# Editing a nanobody against an S4 domain protein

The nanobody covers a patch of strands and adjoining loops on an RNA-binding S4 domain-containing protein from Actinomycetota. Valines and a leucine provide nonpolar surface there, interspersed with acidic side chains and arginines.

Target sequence: MATAGVRIDVWLWSVRVYRTRTVAKDACRSGKVRLDGVPAKPAQKVRAGDVVVARRGQDRLTYRVVQPISKRVGAAAASECFEDLTPAEDLAPSVSSPNVPVAAERLRGEGRPTKRDRRRISKFTGR

Starting nanobody: EVQLVESGGGVVQPGGSLRLSCVASRITYPLYLMAWYRQTPGNQRDWLATITLYGRTNYADSVKGRFTVSRDNAKNTVYLQMNSLRPEDTALYYCRDDIKDYWGQGTLVTVSS

A model of the two together, with the target as the first chain:
């Protein structure tokens, strides 16, 4: 019964989204990570059932947390700690589906949020 | 592909309340993260709230404390309870599957004296 939650930067490192804890922390601080649709601070806790979006290079990964582990594991064990919900169009073409457009712009060029909200609130268009 | 249909919009006085519904059908996967957005003419769609399958919610600062998102998973329905409505809440309100990027058609809310 491990429901206390784990820092999102630690969890992302633990499941091998980011190579080091420092890179994971910096990704959160630079706005590359969302927790349940909202930009995540590095210390925010994730629990089973949470939805994490993380940008890694040109990929936008979407994972549902299954096990909020806090230690880095090998790739096979990591894959058991999340459910991969990533839409094919959010992956670079050489990874999964060629000819998939950038998913963040699926409907139209979603306008940019105002200057006031660029750091705080989830930007649903991913721009 | 999922189909999302919003309803419950209408005309209401400032200070009033409305409850919007978003019914999902043609569901082939769990709706892990659902969201409400709104749009005024000539402007971008603004995010308002998200709700996870297990009920964790998040709100934009502009609506926190006034709006409440909830869901009934047995009915595949997401709700937006809007209280203390203001004229600036007048907009077309959309439900969205925030993972697969599917949108409903929107329901119009007009707050006017």
């Amino acid at each position: 019964m491990a429901t206390a939650g784990v820092r999102i930067d630690v969890w992302l490192w633990s499941v091998r989204v980011y190579r080091t804890r420092t890179v994971a922390k910096d990704a959160c601080r630079s706005g590359k990570v969302r927790l349940d649709g909202v930009p995540a601070k590095p210390a925010q806790k994730v629990r089973a059932g949470d939805v994490v979006v993380a940008r890694r290079g040109q990929d936008r990964l979407t994972y549902r947390v299954v096990q909020p582990i806090s230690k880095r594991v090998g790739a096979a064990a990591a894959s058991e700690c999340f459910e991969d919900l990533t839409p094919a169009e959010d992956l670079a073409p050489s990874v999964s589906s060629p000819n998939v457009p950038v998913a963040a712009e699926r409907l139209r060029g979603e306008g940019r949020p105002t200057k006031r909200d660029r750091r705080r609130i989830s930007k649903f268009t991913g721009r | 592909e999922v189909q999302l249909v919003e309803s419950g919009g209408g005309v209401v006085q400032p200070g009033g309340s409305l409850r919007l519904s978003c019914v999902a059908s043609r569901i082939t996967y769990p709706l892990y993260l659902m969201a409400w957005y709104r749009q005024t003419p000539g402007n971008q769609r603004d995010w308002l709230a998200t709700i996870t399958l297990y009920g964790r919610t998040n709100y934009a600062d502009s609506v926190k404390g006034r709006f409440t998102v909830s869901r009934d998973n047995a009915k595949n329905t997401v709700y937006l309870q809007m209280n203390s409505l203001r004229p600036e809440d007048t907009a077309l309100y959309y439900c969205r599957d925030d993972i697969k990027d599917y949108w409903g058609q929107g329901t119009l809310v007009t707050v006017s004296s």

Every structure and binding outcome described here is computed, not measured. Numbering is sequential along each chain and follows no antibody scheme.

At the start, CDR1 places Y32 against target R64, E83 and L85, and L33 against target D36 and V51. CDR2 lies along target D36, V38, G49 and D50, while I99 of CDR3 rests on target V51, T62 and L85. Each mutant is made from, and compared with, the best design so far, called the template.

## R56Q

R56Q is likely a large setback for predicted binding. This CDR2 arginine forms salt bridges with target D36 and D50, although it sits near the like-charged R47. The mutant cannot be placed reliably on the target, which suggests that glutamine is a poor substitute in this polar patch.

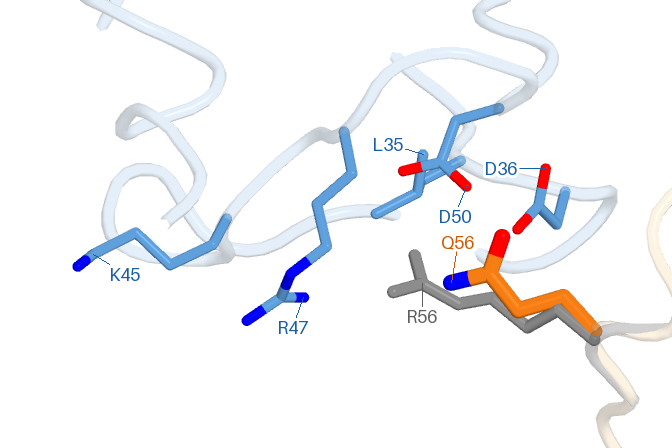
R56Q overlaid on the template's pose, with the old side chain gray, the new one orange, and target residues including D36, R47 and D50 blue. In every panel, a dashed line is a polar contact in that particular model; a bond that most other predictions lack is treated as absent in the text.

## T52Y and I99V

Predicted binding strength for the T52Y/I99V mutant seems far lower than for the template. Binder T52 lies against target D36, and I99 against target V51, T62 and L85. No dependable binding mode remains. Tyrosine may crowd the loop, or valine may fall short of the nonpolar patch.

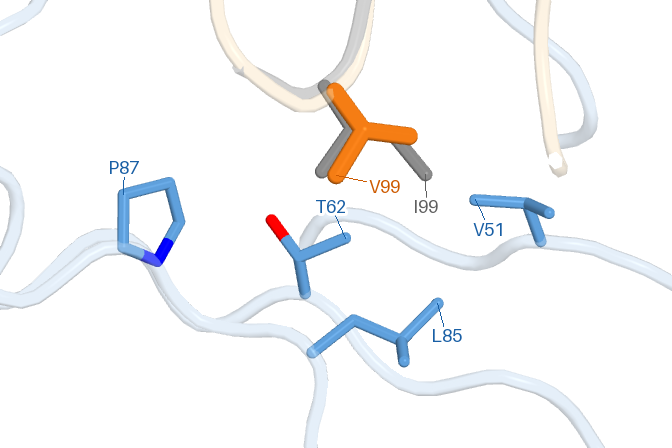
I99V superposed on the template's pose, beside target V51, T62, L85 and P87.

## I99L and D101G

With I99L and D101G, the binder's modelled hold loosens sharply. Leucine changes the branching of the side chain facing target V51, T62 and L85. Binder D101 has no steady partner, but glycine could make CDR3 too flexible. The docking becomes uncertain, and either edit could be responsible.

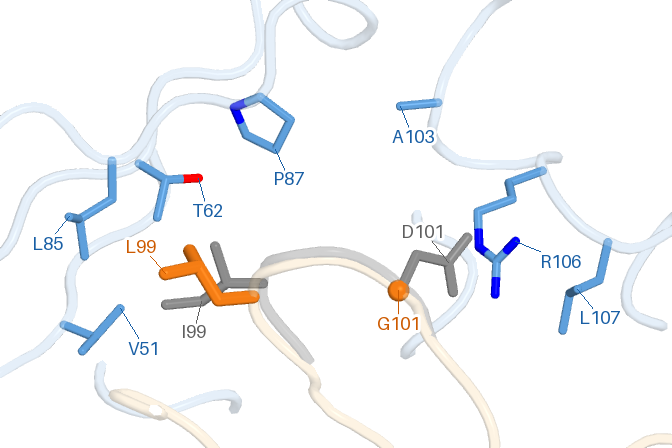
I99L and D101G laid onto the template's pose, with target residues including V51, T62, L85 and R106.

## K100R

K100R is likely an improvement in computed binding. The CDR3 lysine has no lasting contact, whereas arginine grazes target L85, P87 and E89. The binder shifts, giving up the salt bridge from R56 to target D36 and the packing of I99 against target L85. The broad guanidinium group may offer useful extra surface, though such light contacts hardly explain the gain. This mutant becomes the template.

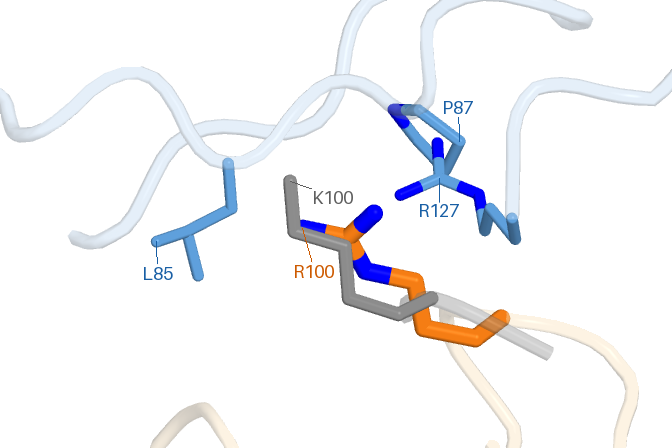
K100R with target L85, P87 and R127.

## R56K and R100L

Computed affinity for the R56K/R100L mutant seems far below the template's. At binder 56, lysine pairs with target D36 as well as D50, but loses arginine's packing against R47 and its hydrogen bond to the A48 backbone. L100 settles against target P87.

As the binder moves, its Y29 also meets P87 and its D101 pairs with target R60. However, Y32 loses its packing against target R64 and its hydrogen bond to E83, and L33 leaves target V51. These CDR1 losses may outweigh the added salt bridges.

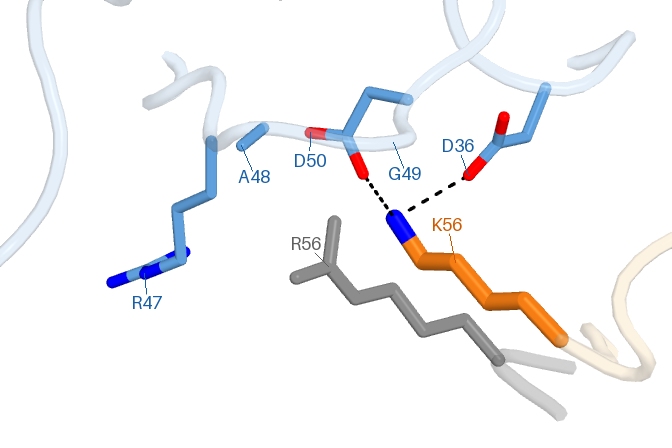
R56K among target D36, R47, A48, G49 and D50.

## N58D and R100L

With N58D and R100L, the predicted grip weakens greatly. In the template, binder N58 rests on target V38 and R100 brushes the region around target P87. The mutant has no trustworthy placement. A carboxylate beside valine could be costly to desolvate, but R100L, shared with the previous mutant, is also suspect.

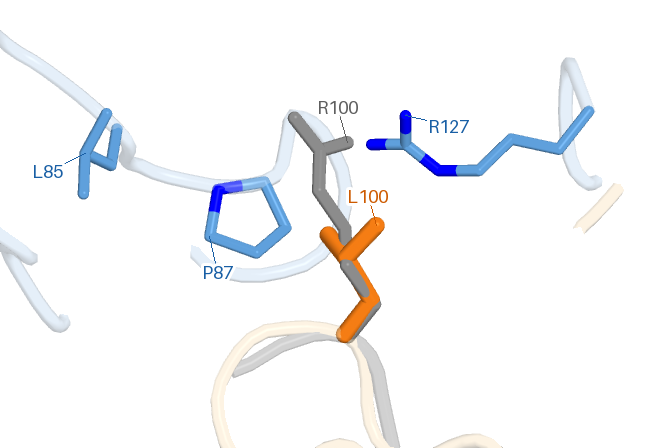
R100L overlaid on the template's pose, near target L85, P87 and R127.

## Y32D

Y32D is likely a wash for predicted binding. Tyrosine lies across target R64, E83 and L85 and hydrogen-bonds to E83. In a shifted pose, aspartate keeps the L85 contact and forms a salt bridge with R64. The ion pair apparently makes up for the lost ring and hydroxyl. The template keeps Y32.

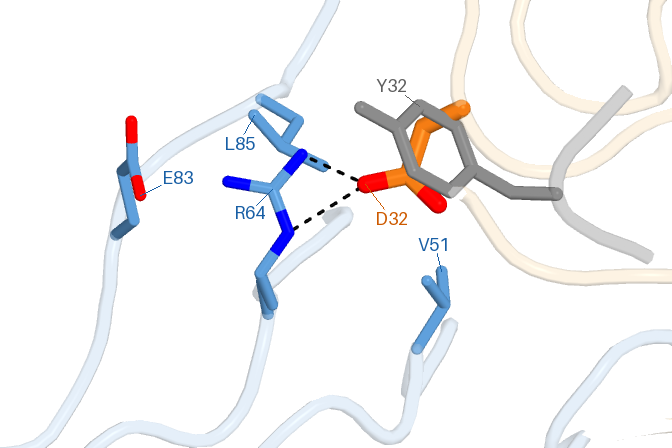
Y32D facing target V51, R64, E83 and L85.

## Y32F and Y54L

Modelled binding for the Y32F/Y54L mutant seems much weaker than for the template. Phenylalanine lacks the hydroxyl that bonds to target E83, and leucine replaces a CDR2 ring lying on target G49 and R64. No convincing complex emerges, so the two effects cannot be separated.

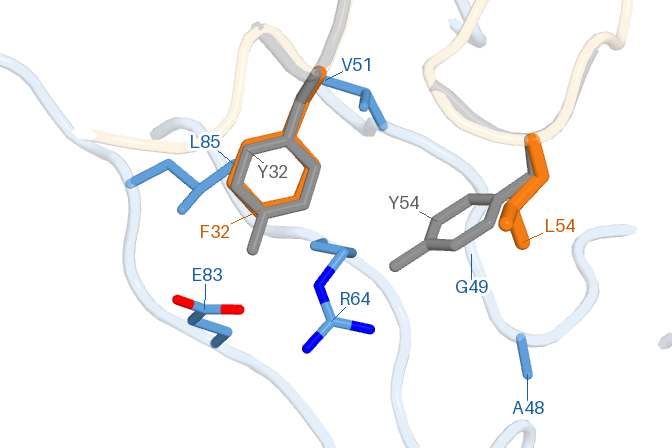
Y32F and Y54L superposed on the template's pose, with target residues including G49, R64, E83 and L85.

## T50V

With T50V, the binder's computed hold slackens considerably. This CDR2 threonine hydrogen-bonds to the backbone of target D36. Valine, nearly the same shape, still touches D36 but cannot make that bond. The binder shifts and its L33 loses target V51, suggesting that the hydroxyl helps set the register of the interface.

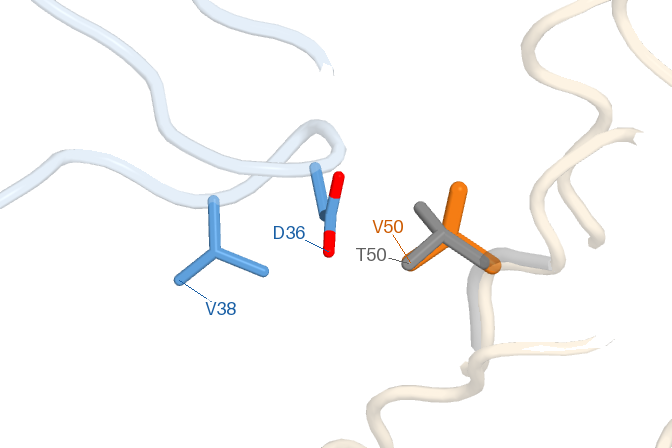
T50V beside target D36 and V38, with the old binder laid onto the new pose.

## I99Q

I99Q is likely a major setback for modelled binding. Isoleucine sits on target V51, T62 and P87 in the template, and with glutamine the docking is unresolved. This edit stands alone, and the probable cost is putting a polar amide against a largely nonpolar surface.

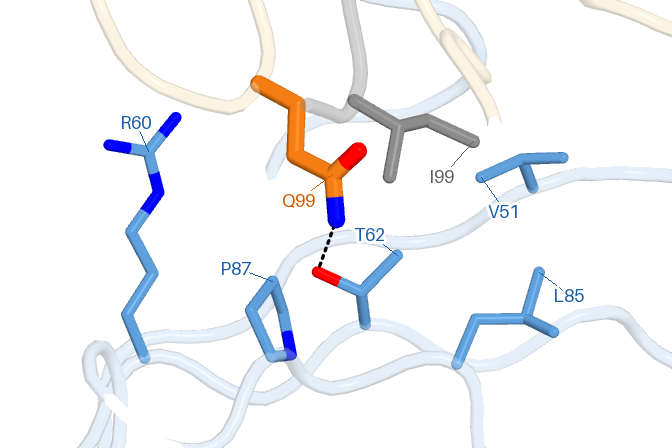
I99Q with target V51, R60, T62, L85 and P87.

## L53Y and Y54S

Predicted affinity for the L53Y/Y54S mutant seems far lower than for the template. Neither side chain at binder 53 steadily engages the target, and serine at 54 loses tyrosine's contacts with target G49 and R64. That loss plausibly contributes, even though the shifted binder regains the salt bridge from R56 to target D36.

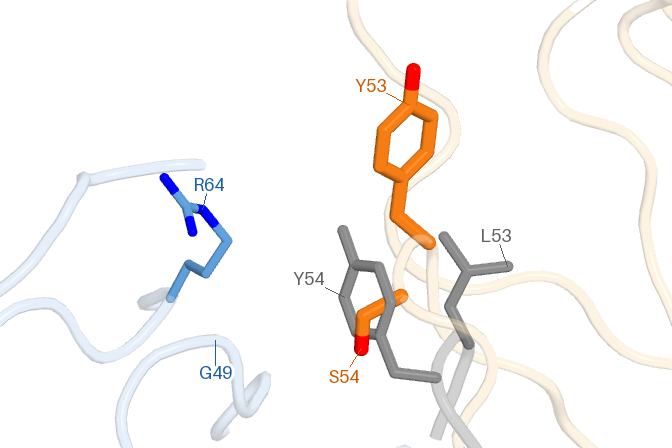
L53Y and Y54S with target G49 and R64.

## L33Y

With L33Y, the hold on the target is expected to loosen greatly. This CDR1 leucine fits against target D36 and V51, and the mutant finds no well-defined position. The longer, rigid tyrosine is probably too large for that space.

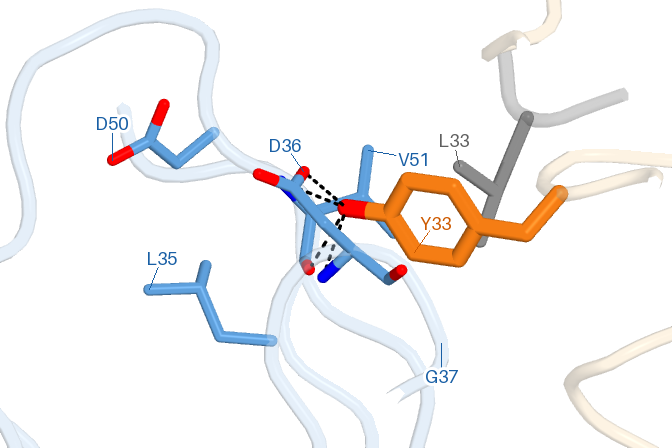
L33Y beside target L35, D36, G37, D50 and V51.

## Y102S

Y102S is likely a severe setback for computed binding. The CDR3 tyrosine leans on target K115, while serine has no stable partner. The binder moves, and its R56, R100 and D101 gain salt bridges to target D36, E89 and R60, respectively. Meanwhile its Y32, L33 and Y54 lose their respective packing against target R64, V51 and G49. Again, new ion pairs appear not to repay lost packing.

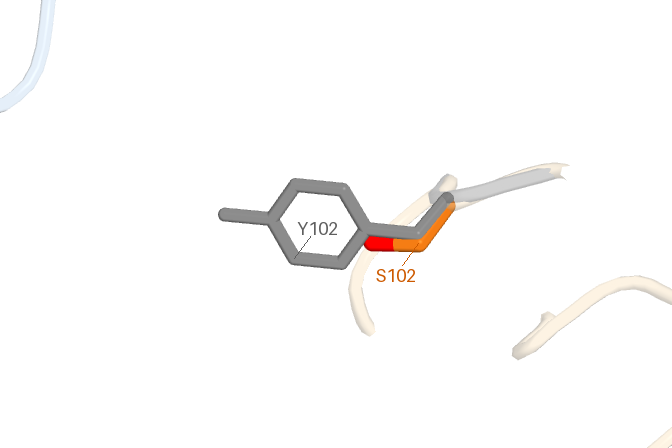
Y102S with the old binder laid onto the new pose and no target residue near enough to draw.

## Y54D and R56H

Predicted binding strength for the Y54D/R56H mutant seems far higher than for the template. The pose shifts, and D54 keeps tyrosine's contact with target G49 while turning the R64 contact into a salt bridge. H56 hydrogen-bonds to target R47 and D50 and lies against R47 and G49, giving up arginine's salt bridge to D50 and bond to the A48 backbone.

Histidine is mostly neutral, so it may relieve repulsion from target R47 while aspartate complements target R64. Neither edit is tested alone, so the credit belongs to the pair. Both join K100R in the template.

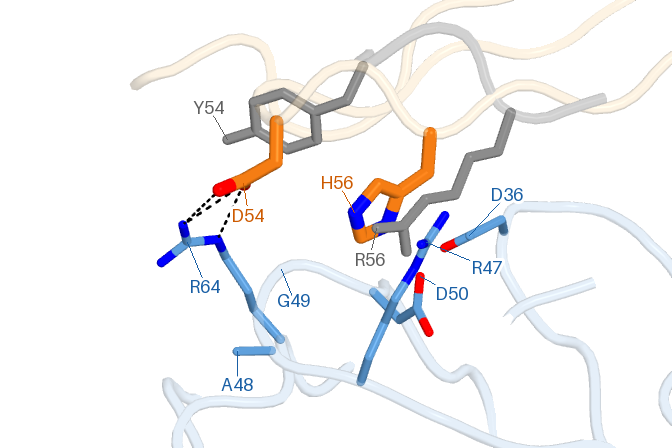
Y54D and R56H among target residues including R47, G49, D50 and R64.

## D98T

With D98T, the modelled grip loosens drastically. Binder D98 only skims target G37, yet the mutant cannot be docked with any certainty. So slight a contact does not explain the result, and the aspartate may instead help shape CDR3.

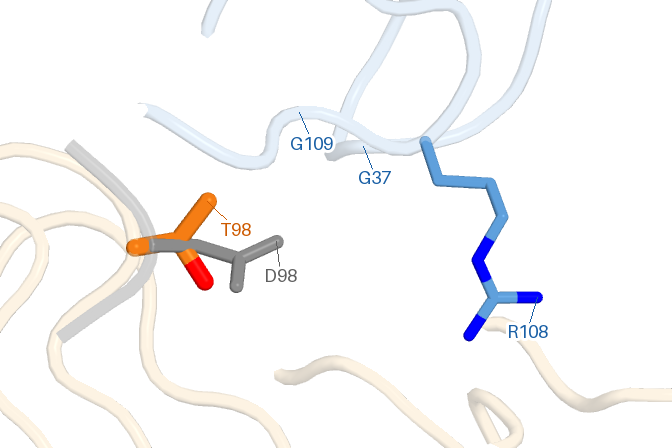
D98T overlaid on the template's pose, near target G37, R108 and G109.

## R96Y

R96Y is likely a large step back in predicted affinity. The arginine, at the base of CDR3, makes only glancing contact with target G109, and tyrosine leaves the binding mode undetermined. The contacts say little here, although arginine might support the loop's conformation.

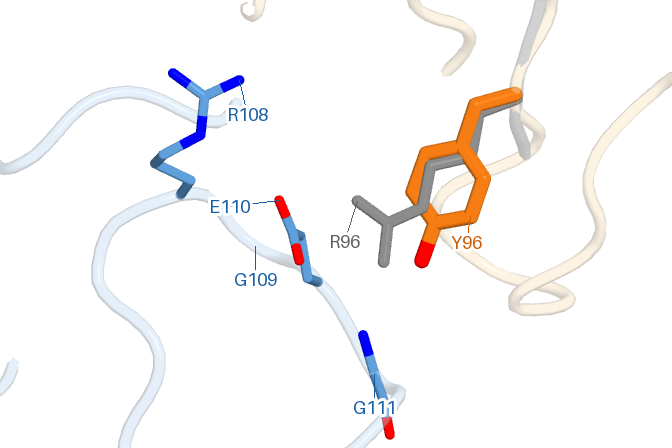
R96Y laid onto the template's pose, beside target R108, G109, E110 and G111.

## Y32F and R96P

Computed binding for the Y32F/R96P mutant seems much weaker than for the template. The binder loses the hydroxyl that bonds to target E83 and the arginine near target G109, and no reliable complex results. Proline could also distort CDR3. Since replacing R96 alone is already costly, Y32F cannot be singled out.

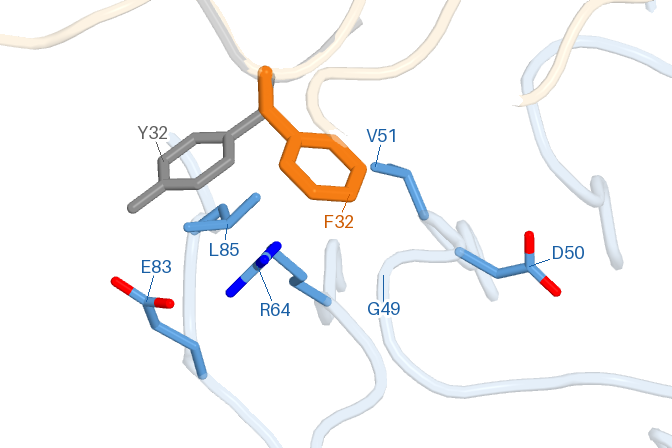
Y32F superposed on the template's pose, with target residues including V51, R64, E83 and L85.

## The design with Y54D, R56H and K100R

The best design carries Y54D, R56H and K100R. It is predicted to bind far better than the starting nanobody, and its interface is modelled with confidence.

Final sequence: EVQLVESGGGVVQPGGSLRLSCVASRITYPLYLMAWYRQTPGNQRDWLATITLDGHTNYADSVKGRFTVSRDNAKNTVYLQMNSLRPEDTALYYCRDDIRDYWGQGTLVTVSS

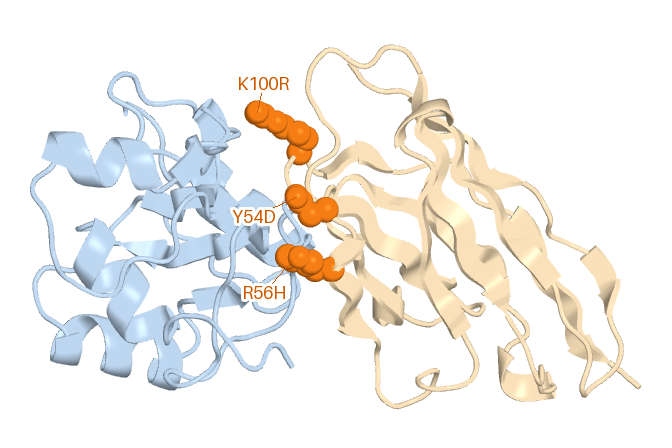
The final complex, with the target pale blue, the binder pale orange, and the Y54D, R56H and K100R side chains as orange spheres.

## What this target wants

The predictions favor a CDR2 matched to the target's mixed charges. The best combination tried is aspartate at binder 54, facing target R64, with histidine at 56, bridging target R47 and D50. Binder 50 does better with a hydroxyl for the backbone of target D36. Binder T52 also meets D36, and W47 and N58 cover target V38, though no mutant isolates their roles.

On the nonpolar surface, the models prefer aliphatic side chains: leucine at binder 33 against target V51, and isoleucine at 99 against target V51, T62 and P87. Arginine is favored over lysine at 100, where it ends up resting on target P87. Binder 32 accepts either tyrosine bonding to target E83 or aspartate pairing with target R64.

The predictions argue against a bulky ring at binder 33, a polar amide at 99, and trading CDR1 packing for additional salt bridges. They also favor keeping the binder's R96, D98 and Y102, which seem to matter more than their modest contacts suggest.